Nanobody replacements against a cupin type-2 domain-containing protein

The target was a cupin type-2 domain-containing protein from unclassified Candidatus Tectomicrobia.

Target sequence: MSGEGRPEGGRALAVNLGEMVRFVPGGISSRTVFKDERGQAILFCLAPGEDLLEHTAAHPAAVHILEGSGTFEMEGEVHPAAPGALFHLPARLPHAVRAEPGGKGLVFLLTMFFLPK

Starting nanobody, with both chains numbered sequentially: QVQLQESGGGLVQAGGSLRLSCAASGSISSISIGGWYRQAPGKEREFVATIDDDGYAHYADSVKGRFTISRDNAKNTVYLQMNSLKPEDTAVYYCAVLAPLESDPDEWWQYWGQGTQVTVSS

Predicted structure:
């Protein structure tokens, strides 16, 4: 409840990401796992066949595929998105993520590294 | 629930212009990322443009220089100004947004509109 504006460094955290997985039928959900002034981690759950909006982000990020299957597109190349895959995204790199149609969906952790002001 | 309503489509001659609007209503306080996709008959839905909450826009190469995405945060509305339209731009245009839940701002969902037809005649 009072996590907003927490002092520097945030709090220690231990969670099981698999227990946080939540699919919405025919959709995409995400939830913040932690956030502080240096970065944030977001768990994304894509239902089968769903596309996360192609976009750029102001901050560098790492995407770690946890469950399911799909594709990760960056720099004009399509990469398999399968458990254990890791993608590093410099700031402002366009990218697109898609869960395999007819599969079990795609779950990944996005860790964003906030650039110093 | 969040609902997206596209408007502004229609029939236009090649070289003409249209402005699409996408108004988000319901249980929504803000839009994190807004965007437009399009789907021509017999083809897969393809990316057109997105705009983030800082106003940074990203475009498909096929529309760069002709289309401009913008947003009005007070109205929770995303716009697509389409200039120099070509017959190849004929498609159903879909709005999409990624937005936080009002009940839990640490959770985001992605929503799609029902689409608006744009037809460009030669």
């Amino acid at each position: 409840m009072s996590g907003e504006g927490r002092p520097e460094g945030g709090r220690a955290l231990a969670v099981n990401l698999g227990e946080m997985v939540r699919f919405v039928p025919g959709g995409i959900s995400s939830r913040t796992v932690f956030k502080d002034e240096r970065g944030q981690a977001i768990l994304f759950c894509l239902a089968p066949g769903e596309d996360l909006l192609e976009h750029t982000a102001a901050h560098p990020a790492a995407v770690h595929i946890l469950e399911g299957s799909g594709t990760f597109e960056m720099e004009g190349e399509v990469h398999p998105a399968a458990p254990g895959a890791l993608f590093h995204l410099p700031a402002r790199l366009p990218h697109a993520v898609r869960a395999e149609p007819g599969g079990k969906g795609l779950v990944f952790l996005l860790t964003m590294f906030f650039l110093p002001k | 629930q969040v609902q997206l309503q596209e408007s502004g489509g229609g029939l236009v001659q090649a070289g003409g212009s249209l402005r699409l609007s996408c108004a988000a209503s319901g249980s929504i306080s803000s839009i994190s990322i807004g965007g437009w996709y399009r789907q021509a008959p017999g083809k897969e839905r393809e990316f057109v443009a997105t705009i983030d909450d800082d106003g940074y826009a990203h475009y498909a190469d096929s529309v760069k220089g002709r289309f401009t995405i913008s947003r009005d945060n007070a109205k929770n509305t995303v716009y697509l100004q389409m200039n120099s339209l070509k017959p190849e731009d004929t498609a159903v245009y879909y709005c999409a947004v990624l937005a936080p839940l009002e009940s839990d701002p640490d959770e985001w969902w992605q929503y799609w509109g029902q689409g608006t037809q744009v037809t460009v005649s030669s």

Every structure and every statement about binding came from computed predictions, not measurements.

The first design made the replacement p.Glu107Asp in CDR3, where the glutamate formed a salt bridge with target Arg22. Predicted binding was essentially unchanged, and the starting nanobody remained the working design. The shorter aspartate rested against target Arg31 instead, while binder Asp54 gained a salt bridge to target Arg92, possibly offsetting the lost one.

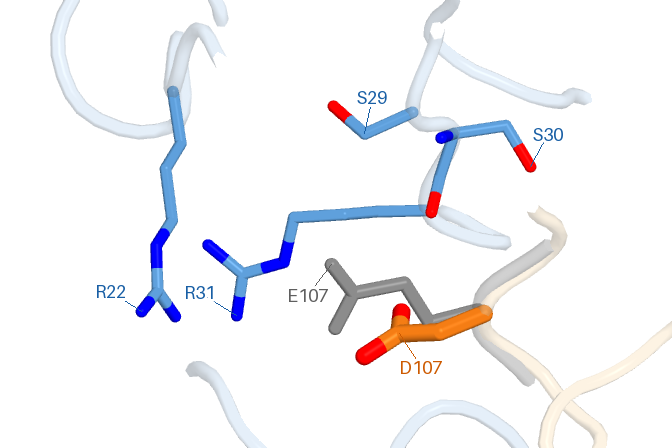
Binder p.Glu107Asp, with the old side chain gray, the new one orange, and target Arg22, Ser29, Ser30 and Arg31 blue. Here and below, any dashes link polar atoms that lie close in one sampled model; the text follows the consensus of the predictions, so the two can differ.

In CDR1, p.Ile33Asp replaced a side chain that lay against target Leu53 and His55. The modelled interaction got much weaker. The nanobody could not be placed reliably, plausibly because a charged group was costly to bury beside the leucine.

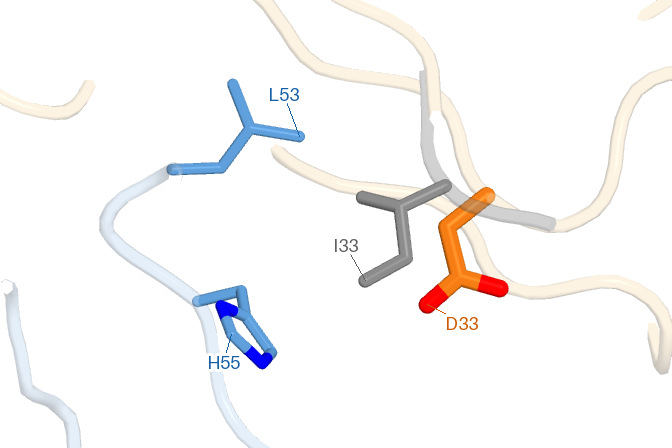
Binder p.Ile33Asp with target Leu53 and His55.

The CDR2 replacement p.His58Arg changed a histidine that hydrogen-bonded to target Glu54 and also touched Thr56 and Pro94. It was predicted to diminish binding. Arginine reached all three residues and formed a salt bridge with Glu54, so the contacts offered no clear explanation.

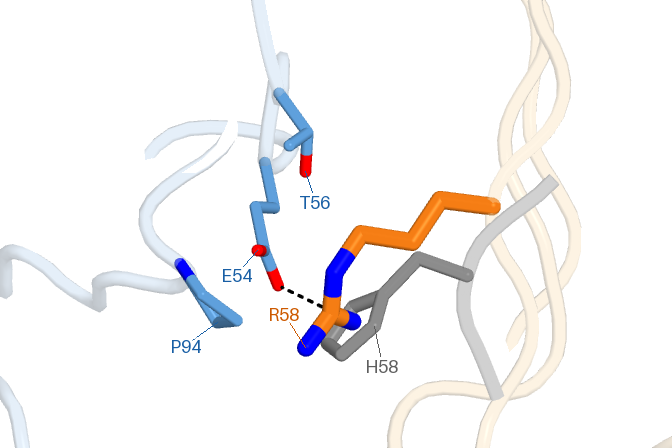
Binder p.His58Arg with target Glu54, Thr56 and Pro94.

Binder Gln110, changed by p.Gln110Ala, paired its backbone with that of target Ile28, leaned on Ile28 and Leu53, and hydrogen-bonded to the target backbone at Asp51 and Leu53. Alanine was expected to reduce affinity sharply. No dependable binding arrangement emerged, suggesting that the glutamine's reach and amide group helped anchor CDR3.

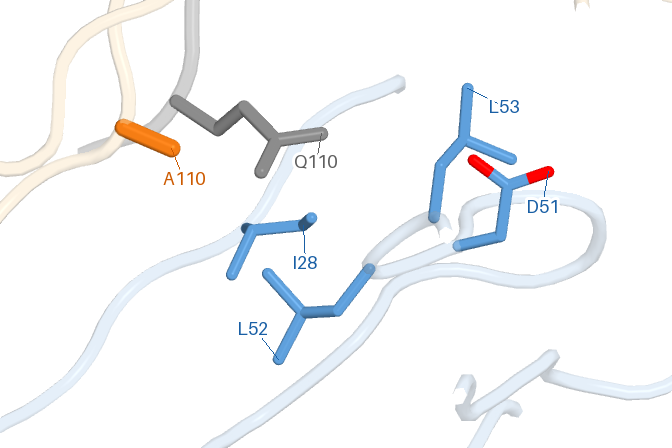
Binder p.Gln110Ala with target Ile28, Asp51, Leu52 and Leu53.

Beside it, p.Trp109Arg replaced a tryptophan resting on target Val24 and Ser29. This was predicted to boost binding, and it became the working design. Arginine touched the same two residues, leaving the gain unexplained by contacts. Its long stem may have preserved the packing while its charged tip suited solvent better.

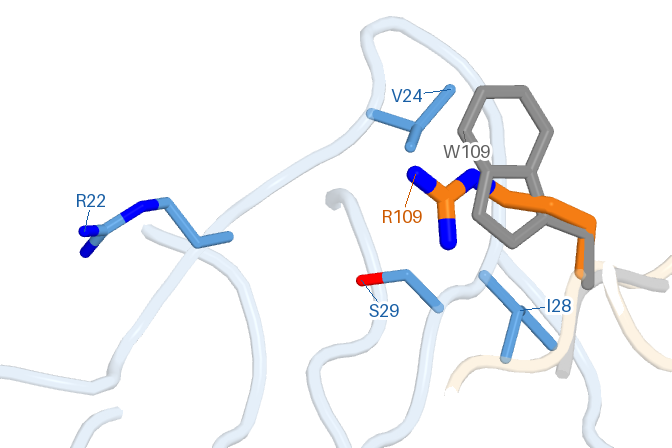
Binder p.Trp109Arg with target Arg22, Val24, Ile28 and Ser29.

With binder Arg109 in place, p.His58Arg was tried again, the histidine now touching target His55 as well as Glu54, Thr56 and Pro94. The modelled interaction got far weaker. Arginine formed a salt bridge with Glu54 but lost His55 and Thr56, and binder Gln110 lost its backbone bond to target Ile28. The compact ring probably fitted this loop better than a long, flexible cation.

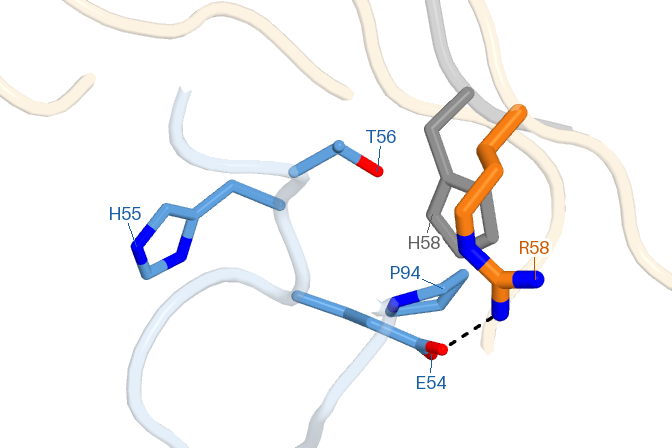
Binder p.His58Arg with target Glu54, His55, Thr56 and Pro94.

In CDR3, p.Asp104Phe replaced an aspartate that formed a salt bridge with target Arg31 in the working design. The change was expected to reduce affinity. Phenylalanine found no lasting partner, and the bridge from binder Glu44 to target Arg98 also disappeared. A charge pair had apparently been given up for no new packing.

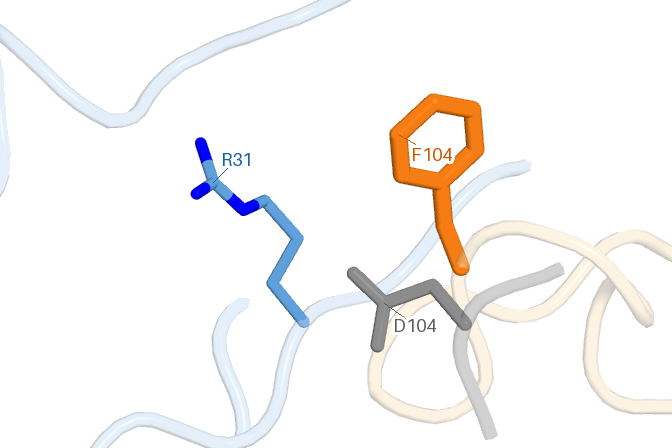
Binder p.Asp104Phe with target Arg31.

The replacement p.Tyr56Glu changed a CDR2 tyrosine that lay against target Thr56 and Arg92. It was predicted to diminish binding greatly. Glutamate formed a salt bridge with Arg92, but binder Asp52 lost its own, and binder His58 lost its hydrogen bond to target Glu54. The two binder acids may have competed for one arginine, with the ring's packing gone too.

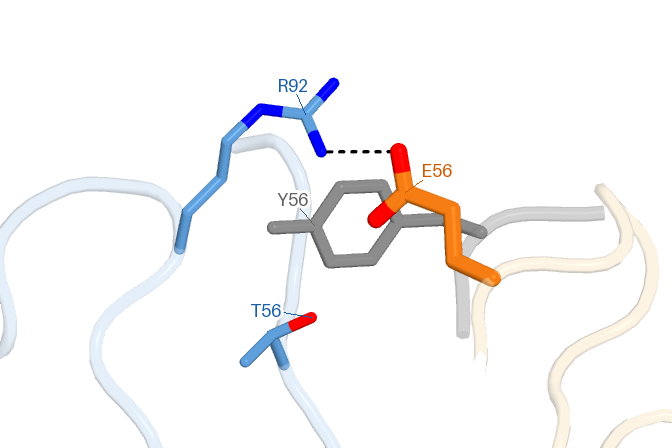
Binder p.Tyr56Glu with target Thr56 and Arg92.

Next, p.Asp106Val altered a CDR3 residue that touched target Thr32 and shared a backbone hydrogen bond with it. A much weaker modelled interaction resulted. The complex was too uncertain to assign contacts, though the branched, nonpolar valine may have disturbed the loop's shape.

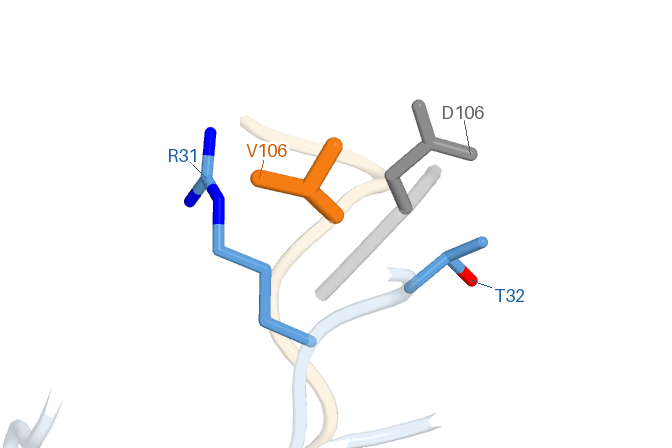
Binder p.Asp106Val, laid onto the earlier design's pose, with target Arg31 and Thr32.

At the base of CDR3, p.Val97Ser replaced a valine that only grazed target Leu53. Serine was expected to reduce affinity substantially. It made no consistent contact, binder Ile33 and Thr50 both came off Leu53, and binder Arg45 lost a salt bridge to target Asp51. The valine probably supported the binding surface from within.

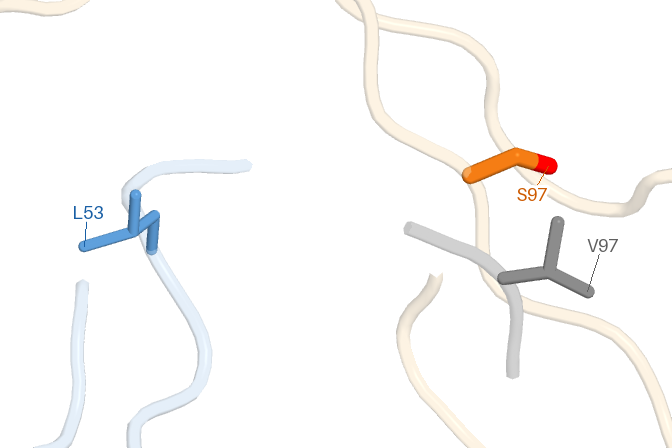
Binder p.Val97Ser with target Leu53.

Binder Trp108, changed by p.Trp108Arg, paired its backbone with target Ser30 and sat against Ser30, Arg31 and Ile42. The modelled interaction got stronger, and the replacement joined Arg109 in the working design. Arginine kept the backbone bond and the Ile42 contact and added hydrogen bonds to target Ser30 and Thr32. These bonds to small polar residues likely outweighed the loss of binder Glu44's bridge to target Arg98.

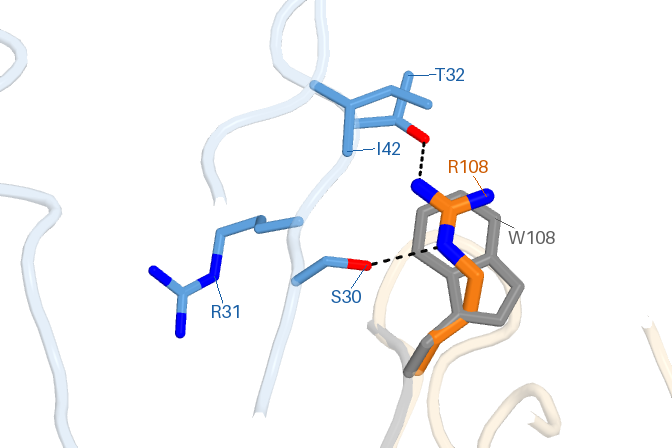
Binder p.Trp108Arg with target Ser30, Arg31, Thr32 and Ile42.

Earlier in CDR3, p.Glu102Val replaced a glutamate with no persistent target contact. Valine was predicted to diminish binding. It merely brushed target Ser30, and although binder Pro105 and Arg108 gained contacts, binder Asp106 let go of target Thr32 and binder Glu107 lost a salt bridge to target Arg31. The loop seemed to have settled less favorably.

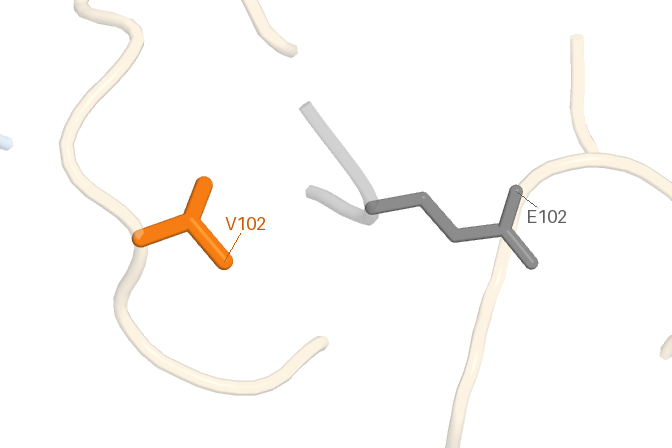
Binder p.Glu102Val, with the old binder laid onto the new pose and no target residue close enough to draw.

In CDR2, p.Gly55Asp added a side chain where glycine made no regular contact with the target. Expected affinity stayed about level, and the replacement was not kept. Aspartate did not engage the target either, which probably explained the tolerance.

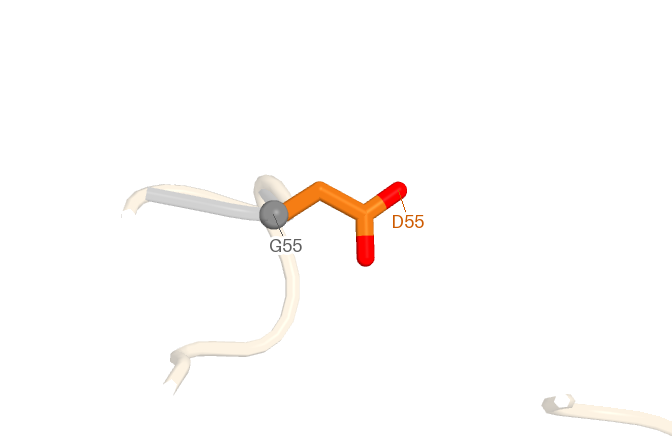
Binder p.Gly55Asp, with no target residue near enough to show.

The replacement p.Asp106Glu lengthened the acidic residue whose backbone paired with target Thr32. It was expected to reduce affinity markedly. Glutamate kept both the bond and the packing, and the only loss was between binder His58 and target His55. The contacts did not account for so large an effect.

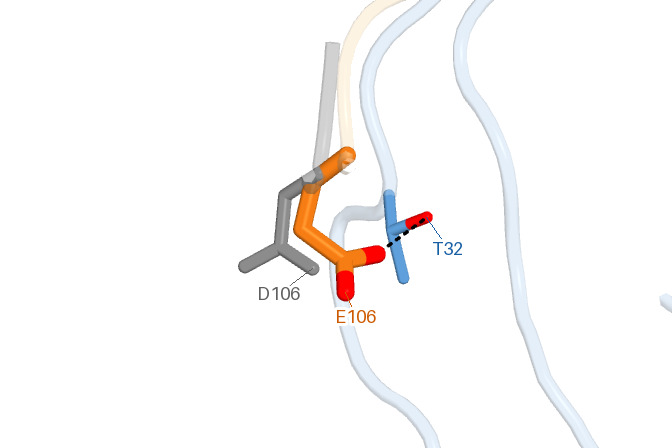
Binder p.Asp106Glu with target Thr32.

With p.His58Lys, lysine replaced the histidine set among target Glu54, His55, Thr56 and Pro94. The modelled interaction became far weaker. Lysine formed a salt bridge with Glu54 but lost the other three residues. As with arginine, charge pairing appeared to be a poor substitute for the ring's fit.

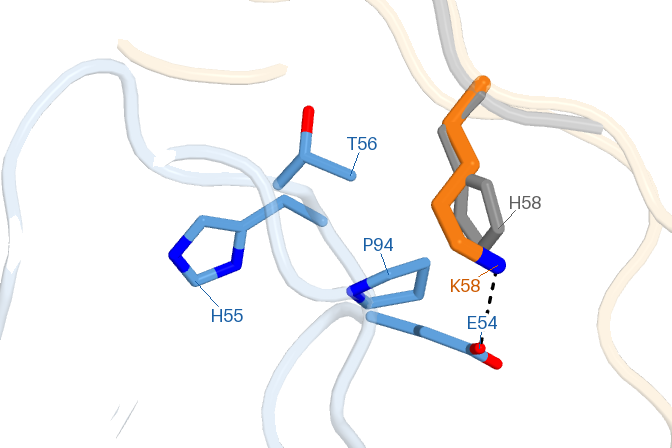
Binder p.His58Lys with target Glu54, His55, Thr56 and Pro94.

In p.Asp106Pro, proline took the place of the aspartate bonded to the backbone of target Thr32. This was predicted to diminish binding severely. Proline, which has no backbone NH, only skimmed target Ser30, Arg31 and Thr32, while binder Glu107 lost target Arg31 and binder Arg108 lost target Ile42. Taken with valine and glutamate, this suggested that the loop depended on aspartate's particular size and polarity.

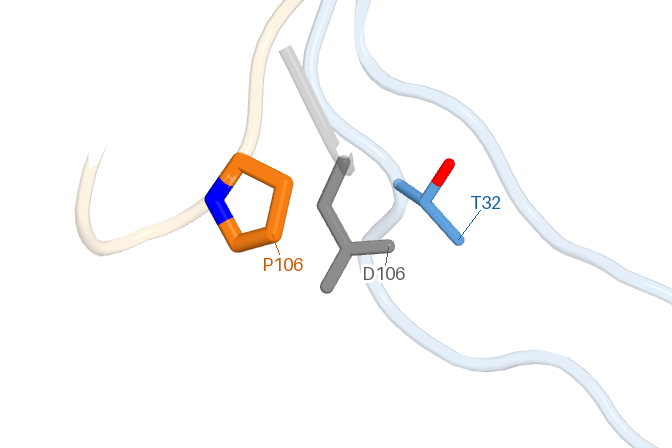
Binder p.Asp106Pro with target Thr32.

The best design overall was p.Trp108Arg + p.Trp109Arg. It was expected to enhance affinity greatly over the starting nanobody, with moderate confidence in its modelled interface.

Final sequence: QVQLQESGGGLVQAGGSLRLSCAASGSISSISIGGWYRQAPGKEREFVATIDDDGYAHYADSVKGRFTISRDNAKNTVYLQMNSLKPEDTAVYYCAVLAPLESDPDERRQYWGQGTQVTVSS

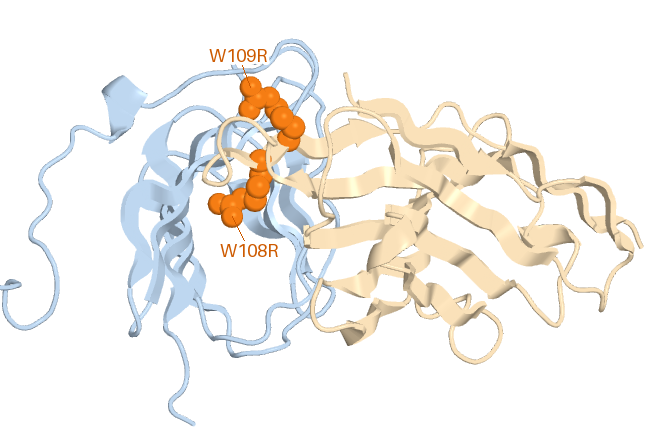
The final complex, with the target pale blue, the binder pale orange, and binder Arg108 and Arg109 as orange spheres.

The predictions favored a binder that held two stretches of the target. Along the target strand from Ile28 to Thr32, binder Asp106, Arg108 and Gln110 supplied backbone hydrogen bonds, yet their side chains mattered too. The preferred ones were aspartate at 106, glutamine at 110, and arginine over tryptophan at 108 and 109, while either acid served at 107. On the target loop from Leu53 to Thr56, the predictions favored hydrophobic binder Ile33, probably supported by Val97, and the rings of binder Tyr56 and His58, with binder Asp52 pairing with target Arg92 nearby. Binder Tyr37, Phe47, Thr50 and Ala96 also lined that loop but were not varied.

The models argued against putting charge at binder position 33, trading the CDR2 rings for salt bridges, and placing hydrophobic residues at binder Glu102 or Asp104. They also favored leaving Val97 alone, since even CDR3 residues with little target contact appeared to shape the interface.